# Substitutions in a nanobody against a DUF5615 protein

The target is a DUF5615 domain-containing protein from unclassified Chloroflexota.

Target sequence: MRLLVDEALASDELMARLRTAGHHVETTEKGVLDAAVWRYAQETELTVLTGNAGDFMAEAQRTPDHHGLLVVYGERDPVKRMRAADIAGAVEHVREVCGEVLRGARLALNEWRHPPDA

Starting nanobody sequence: EVQLAESGGGLVEPGGSLRLSCAASGRTSSIYTMGWGRQAPGKQRELVATINSGGKPDYVDSVKGRFTISRDNAKNTVYLQMNSLKPEDTAVYYCNAILTSPGVVLSSSWGQGTQVTVSS

Computed backbone of the complex, before any changes:
């Protein structure tokens, strides 16, 4: 997939896992406003991957034909918290089910955990 | 590195007009989008108008029909025509450039700001 990963979520491990899986991955520096990130993503056909849905949800509602929004929500239970491997696995699950290009999809990756294969 | 120089702010009565200018210098080839943000006292900074290298504008709803953004690519300059100004438009207006860099990292550069005050 073609991904734009929010700076707060963009750990070295996550970025490496996504790139190893064959995704095209971009990121942002701290301080770039969400509206600017969103416009860039739509013009360059990137799916936004964020840990903070905030303004991105509003932008997605304004853009019904957008290129996808993937959200990692925080979990109170530490056992349910998504680590880099969980996030990368969930992205793979979305790719397997929905394909390389998301149109208008807003997905909580917490619901897309890929069970380990035997 | 990109430097942004704004001008055109001031004090104006409600219903009045102002035109802001912003000239970009430095590594202007890395600029993807130019625009204007504003920050009113006690509020977070918001983008109000942006324009890409192809000249396609985008606006927040609160300024649509009143503000017009335009770009002179030869001068690396962006303009914001502000008509039908309201007291709610009172803010420091900041020029913004969205930059792309090697390694596909998106970054932002901001000017120093120019005050716009709409008061009777």
């Amino acid at each position: 997939m073609r991904l734009l990963v929010d700076e707060a979520l963009a750990s070295d491990e996550l970025m490496a896992r996504l790139r190893t899986a064959g995704h095209h991955v971009e990121t942002t520096e701290k301080g770039v406003l969400d509206a600017a990130v969103w416009r860039y993503a739509q013009e360059t056909e990137l799916t936004v991957l964020t840990g903070n849905a905030g303004d991105f949800m509003a932008e997605a509602q304004r853009t019904p034909d957008h290129h996808g929004l993937l959200v990692v929500y925080g979990e109170r239970d530490p056992v349910k918290r998504m680590r880099a491997a969980d996030i990368a696995g969930a992205v793979e699950h979305v790719r397997e089910v929905c394909g390389e290009v998301l149109r208008g999809a807003r997905l909580a990756l917490n619901e897309w955990r890929h069970p380990p294969d035997a | 590195e990109v430097q942004l120089a704004e001008s055109g702010g001031g004090l104006v009565e409600p219903g009045g007009s102002l035109r802001l200018s912003c000239a970009a210098s430095g590594r202007t080839s890395s600029i993807y989008t130019m625009g204007w943000g504003r920050q009113a006292p006690g509020k977070q900074r918001e983008l109000v108008a942006t324009i890409n290298s192809g000249g396609k504008p985008d606006y927040v709803d609160s300024v649509k029909g009143r503000f017009t953004i335009s770009r002179d690519n030869a001068k690396n300059t962006v303009y914001l025509q502000m008509n039908s100004l309201k007291p709610e438009d009172t803010a420091v207006y900041y020029c913004n450039a969205i930059l792309t860099s090697p390694g596909v990292v998106l970054s932002s550069s901001w000017g120093q700001g120019t005050q716009v005050t709409v008061s009777s």

However plausible they seem, all structures and binding effects here are computed, not measured.

## Round 1: Y32H+D58N

Y32H+D58N is predicted to be very harmful relative to the parent sequence, the best design so far. In the parent, the binder's Y32, in CDR1, lies against target Y40 and hydrogen-bonds to target E43, while D58 in CDR2 grazes target R39. Histidine may be too short to serve both partners, but the variant cannot be placed reliably enough to tell.

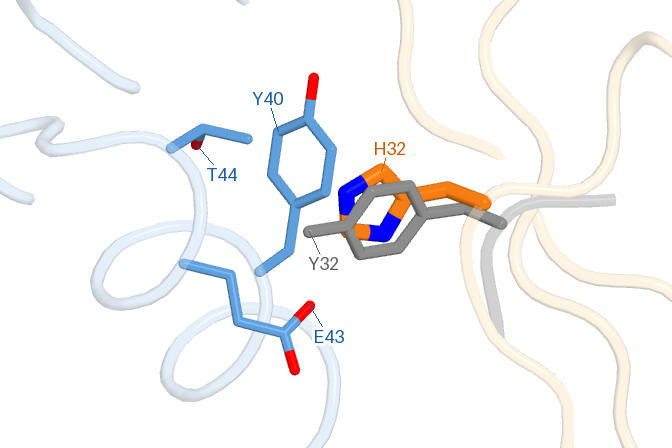
Y32H near target Y40, E43 and T44, with the old side chain gray, the new one orange and target residues blue. Only one of the repeated predictions is pictured each time, with dashes for its possible hydrogen bonds; the text follows the consensus of the predictions, so the two can differ.

## Round 2: Y32M+N52D

With Y32M+N52D, predicted affinity falls sharply, and no dependable complex emerges. The binder's Y32 and N52 (CDR2) both hydrogen-bond to target E43 in the parent. Methionine lacks the hydroxyl for this, and aspartate probably repels the glutamate.

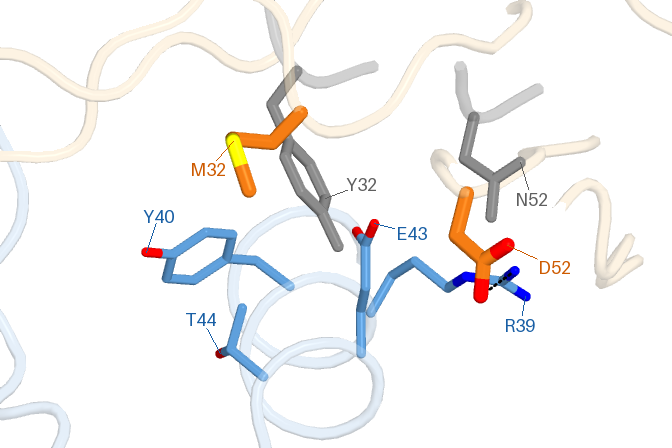
Y32M+N52D near target R39, Y40, E43 and T44.

## Round 3: T100V+V104R+V105R

T100V+V104R+V105R, all in CDR3, is predicted to be helpful and gives the new parent sequence. V100 still meets target Y40, now with a wholly nonpolar side chain. R104 retains contact with target E26 and a backbone hydrogen bond to target T27, while R105 leaves T27 but stays against target E29. Positive charges beside two glutamates may help, although no salt bridge appears.

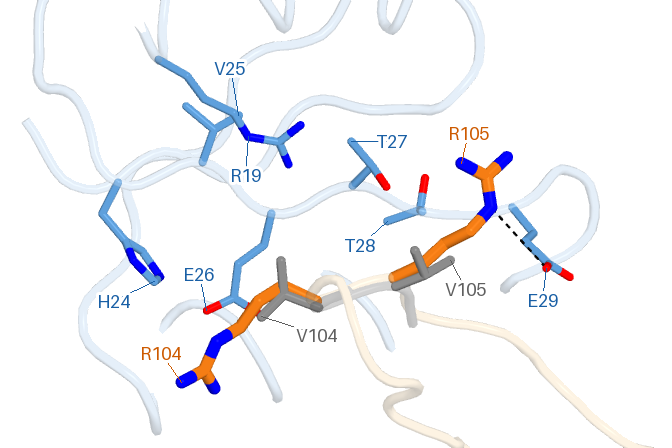
V104R+V105R near target R19 and H24 through E29.

## Round 4: P57L+L106Y+S108P

Predicted affinity falls steeply with P57L+L106Y+S108P, and the binding mode is unresolved. In the parent, P57 in CDR2 only brushes target R39, but L106 in CDR3 pairs its backbone with target T27 and E29 and nestles against target T28 and Y40. Tyrosine may be too bulky there. Proline, replacing a serine that touches target V32, could also distort the loop.

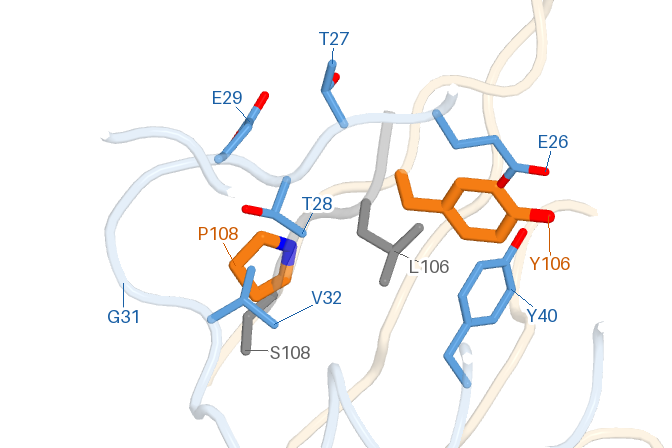
L106Y+S108P laid onto the parent's pose, near target E26 through E29, V32 and Y40.

## Round 5: T50G+I98E

T50G+I98E is predicted to be harmful. G50, in CDR2, loses the hydrogen bonds that threonine makes to target R39. In CDR3, E98 still meets target A36, but a methyl group offers little to a charged carboxylate. Either change could be responsible.

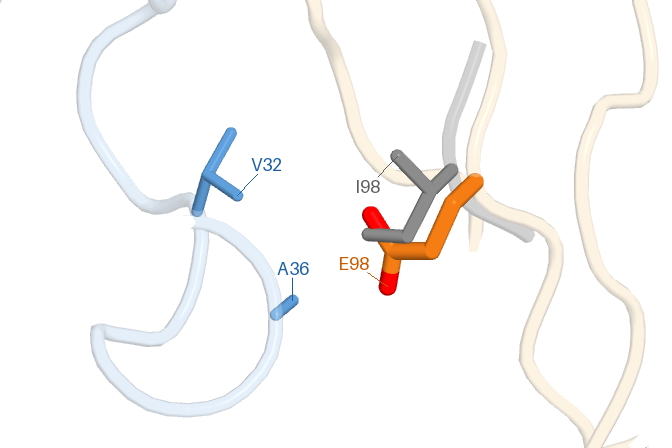
I98E near target V32 and A36.

## Round 6: Y32H+S108I

Y32H+S108I brings a large fall in predicted affinity. H32 stays against target Y40 but loses target E43, hydrogen bond included, whereas I108 preserves contact with target V32. The missing bond is the likelier cause, and a new salt bridge from binder D58 to target R39 does not compensate.

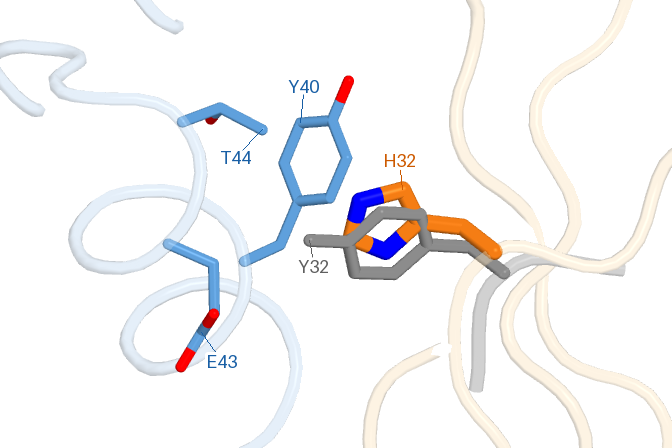
Y32H beside target Y40, E43 and T44.

## Round 7: K56R+D58H+R104Y+S108Y

K56R+D58H+R104Y+S108Y is predicted to be very harmful. The binder loses an acid near target R39 and a base near target E26, so its charges may match the target less well. Without a trustworthy model of the complex, no single substitution can be blamed.

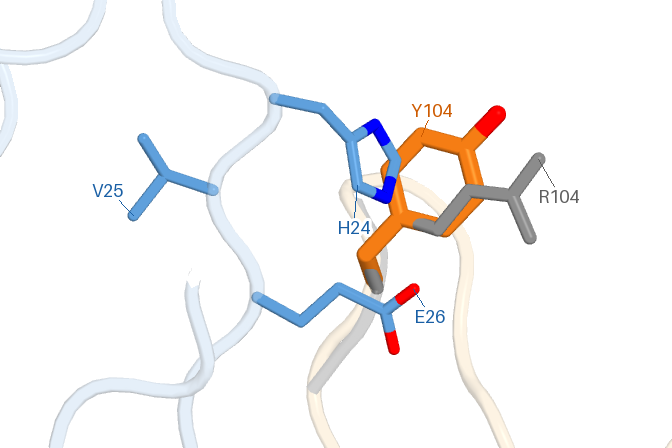
R104Y near target H24, V25 and E26.

## Round 8: T50V+D58N+R104H+L106V

For T50V+D58N+R104H+L106V, predicted affinity falls sharply, and the binder's placement is uncertain. V50 resembles threonine in shape but offers target R39 no hydroxyl. The shorter V106 may also underfill the space beside target T28 and Y40.

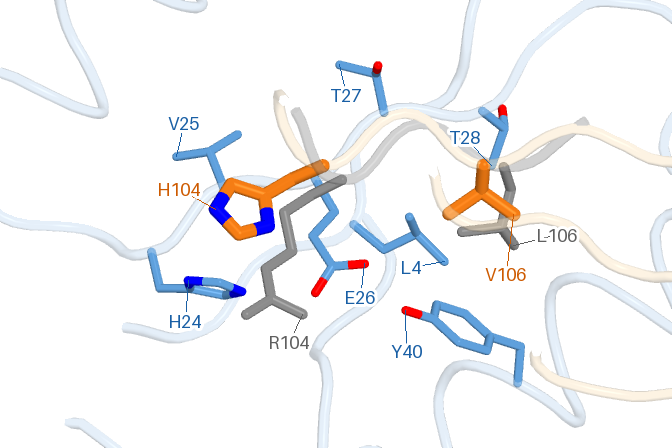
R104H+L106V near target L4, H24 through T28, and Y40.

## Round 9: Y32I+V100Y

Y32I+V100Y is predicted to be harmful. Both new side chains touch target Y40, and Y100 also reaches target E26. However, nonpolar I32 cannot hydrogen-bond to target E43, which suggests that packing alone does not replace Y32.

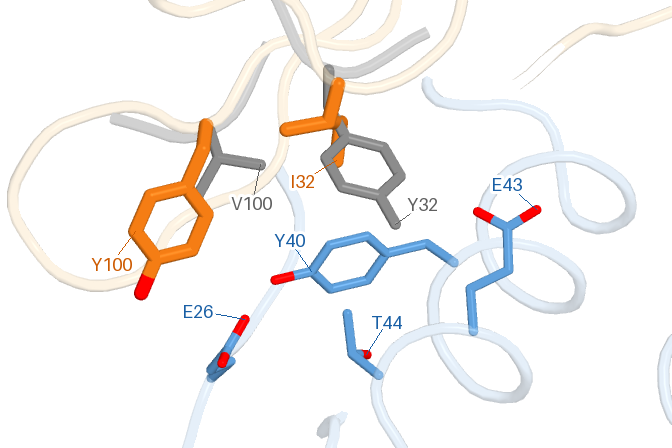
Y32I+V100Y near target E26, Y40, E43 and T44.

## Round 10: Y32N+T50S+L106M

Predicted affinity falls with Y32N+T50S+L106M. S50 keeps a hydroxyl and the bonds to target R39, and flexible M106 extends to target V32, A36 and V37. Yet N32 no longer reaches target E43, and the binder's framework L47 parts from target L33. These losses plausibly outweigh the added packing.

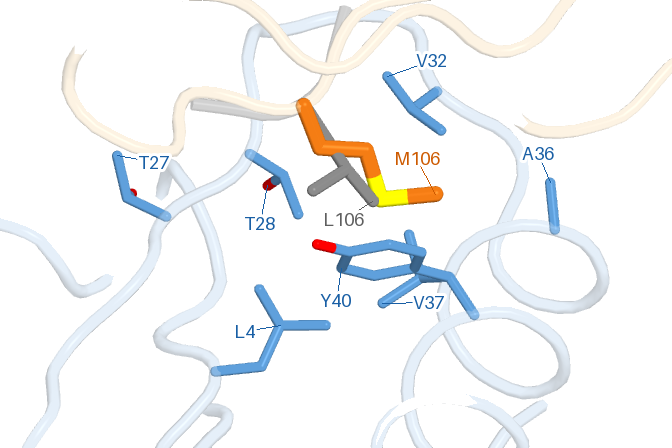
L106M among target L4, T27, T28, V32, A36, V37 and Y40.

## Round 11: K56R+I98L

Predicted affinity rises with K56R+I98L, and both substitutions join the parent sequence. R56, in CDR2, preserves the positive charge and the backbone hydrogen bond to target R39. L98 touches target Y40 as well as A36, and binder L106 gains target L4. Leucine branches farther from the backbone than isoleucine and may fit this helix face better.

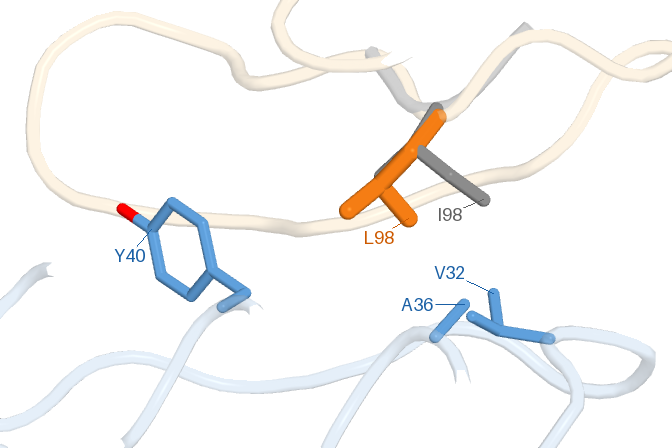
I98L near target V32, A36 and Y40.

## Round 12: Y32E+S108A

Y32E+S108A is predicted to be very harmful. A108 settles against target V32, and E32 remains on target Y40, but the hydrogen bond to target E43 disappears. Replacing a donor with a negative charge probably adds repulsion to that loss.

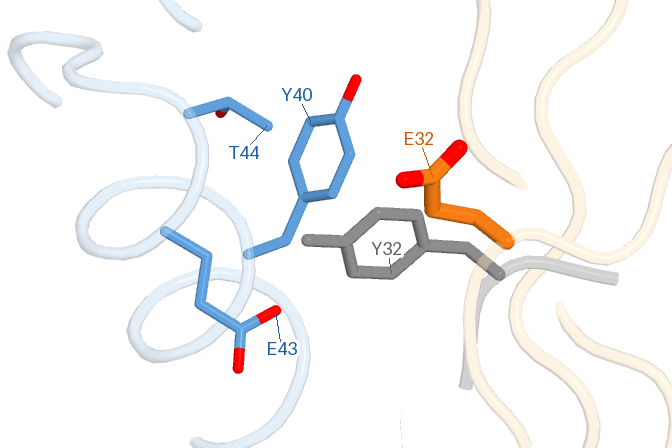
Y32E near target Y40, E43 and T44.

## Round 13: R56Y+L106N

With R56Y+L106N, predicted affinity falls steeply. Y56 keeps the backbone bond to target R39. N106 gains a hydrogen bond to target E26 but loses target L4 and Y40, and binder R104 loses its backbone pairing with target T27. A polar amide seems a poor replacement for leucine in this hydrophobic spot.

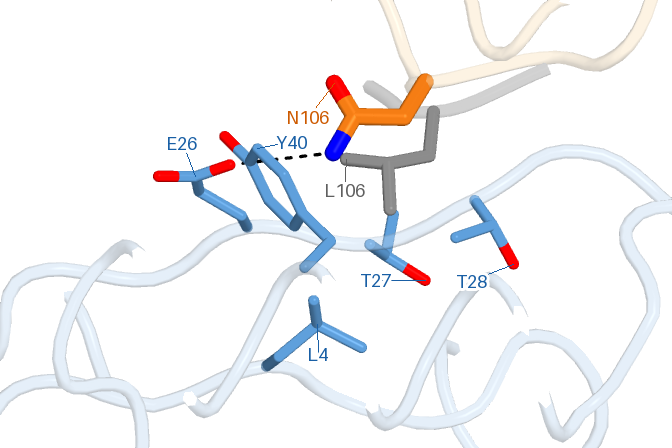
L106N near target L4, E26, T27, T28 and Y40.

## Round 14: S30N+T33S+P57L+S108M

S30N+T33S+P57L+S108M is predicted to be helpful, and all four are carried forward. Binder N30 and S33, in CDR1, and L57 make no lasting target contact. M108 spreads over the nonpolar target residues V32, L33 and A36, where serine only skims V32.

CDR2 contacts also shift: D58 forms a salt bridge with target R39 and R56 meets target E43, while T50 and R56 lose their backbone bonds to R39. The methionine is a tempting explanation, but it is not tested alone.

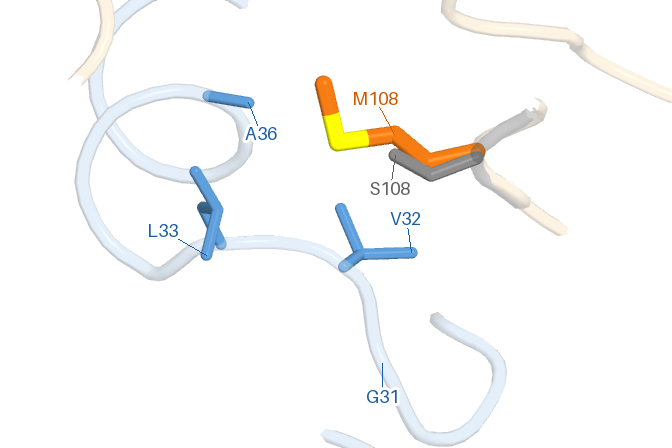
S108M near target G31, V32, L33 and A36.

## Round 15: L98F+R104Q

L98F+R104Q is predicted to be harmful. Q104 gives up arginine's packing and hydrogen bond with target H24, and its charge beside target E26. F98 adds target V32 and A36, and binder R56 and R105 gain salt bridges to target E43 and E29, respectively. The ring may crowd the helix, but these mixed changes do not clearly explain the result.

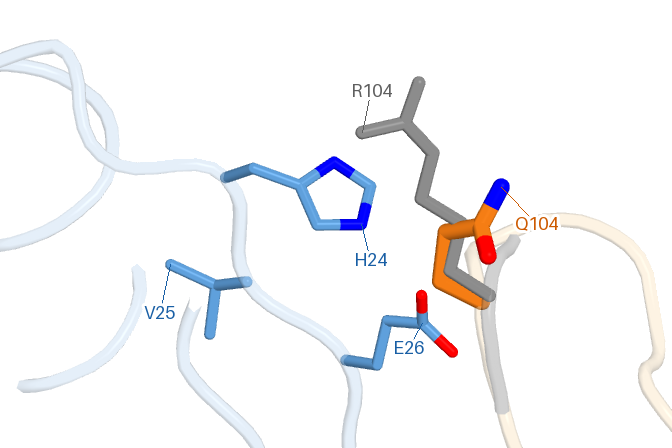
R104Q near target H24, V25 and E26.

## Round 16: R104Y+R105T

Predicted affinity rises with R104Y+R105T, and the pair enters the parent sequence. Y104 lies against target H24 and E26, losing the hydrogen bond to H24 but keeping the backbone pairing with target T27. T105 trades target E29 for T27 and T28. Both residues favor extended backbones, which may suit this target strand. Evidently the arginines are dispensable, and R104Y is unlikely to explain round 7 by itself.

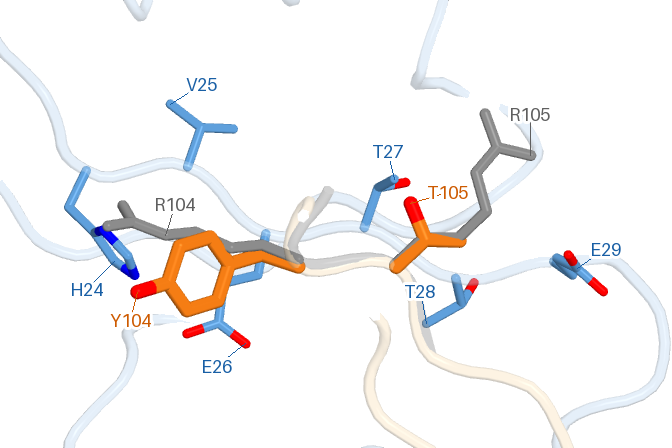
R104Y+R105T along target H24 through E29.

## Round 17: Y104G+T105V+M108S

Y104G+T105V+M108S is predicted to be harmless but no real gain, so the parent sequence stays. G104 loses target H24 and E26, V105 touches only target T27, and S108 only target V32. The backbone bond from G104 to T27 survives, hinting that it matters more than these side chains. The lost packing has no evident net cost, which cautions against crediting Y104 or M108 alone for earlier gains.

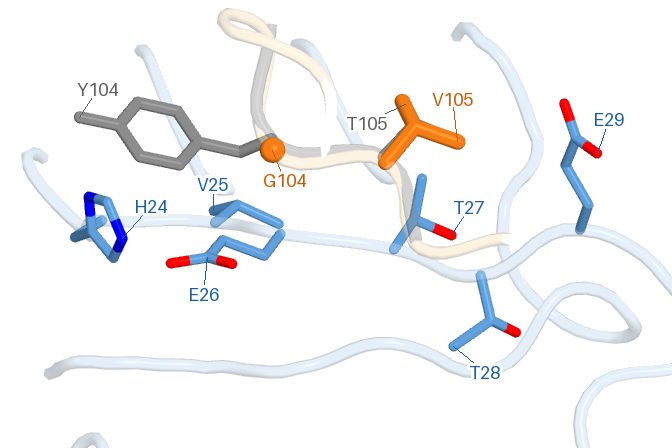
Y104G+T105V along target H24 through E29.

## The resulting design

The best design comes from round 16, with a confidently modelled interface and predicted affinity far above the start. It carries S30N+T33S+K56R+P57L+I98L+T100V+V104Y+V105T+S108M.

Final sequence: EVQLAESGGGLVEPGGSLRLSCAASGRTSNIYSMGWGRQAPGKQRELVATINSGGRLDYVDSVKGRFTISRDNAKNTVYLQMNSLKPEDTAVYYCNALLVSPGYTLSMSWGQGTQVTVSS

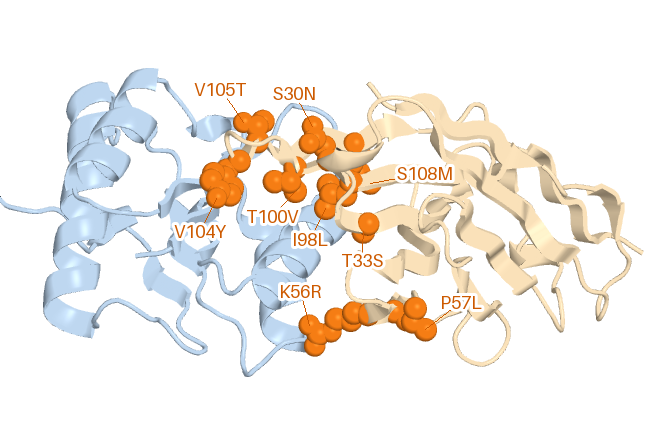
The final complex, with the target pale blue, the binder pale orange and side chains that differ from the start as orange spheres.

## What this target wants from a binder

On the target's helix, the predictions favor tyrosine at binder position 32, where it both covers target Y40 and hydrogen-bonds to target E43. Every variant replacing it fares worse, though each carries other substitutions too. Polar CDR2 residues complement it: N52 for target E43, and T50 and D58 for target R39. Aliphatic L98 and V100 suit target Y40, while framework L47 and W110 cover the patch around target L33.

Along the target's strand, the predictions favor a CDR3 backbone paired with target T27 and E29, with binder L106 seated against target L4, T28 and Y40. Binder positions 104, 105 and 108 accept more varied side chains.

The predictions argue against acids at binder positions 32, 52 and 98, losing the hydroxyl at 50, replacing the leucine at 106, and proline at 108, although each warning rests on combined substitutions.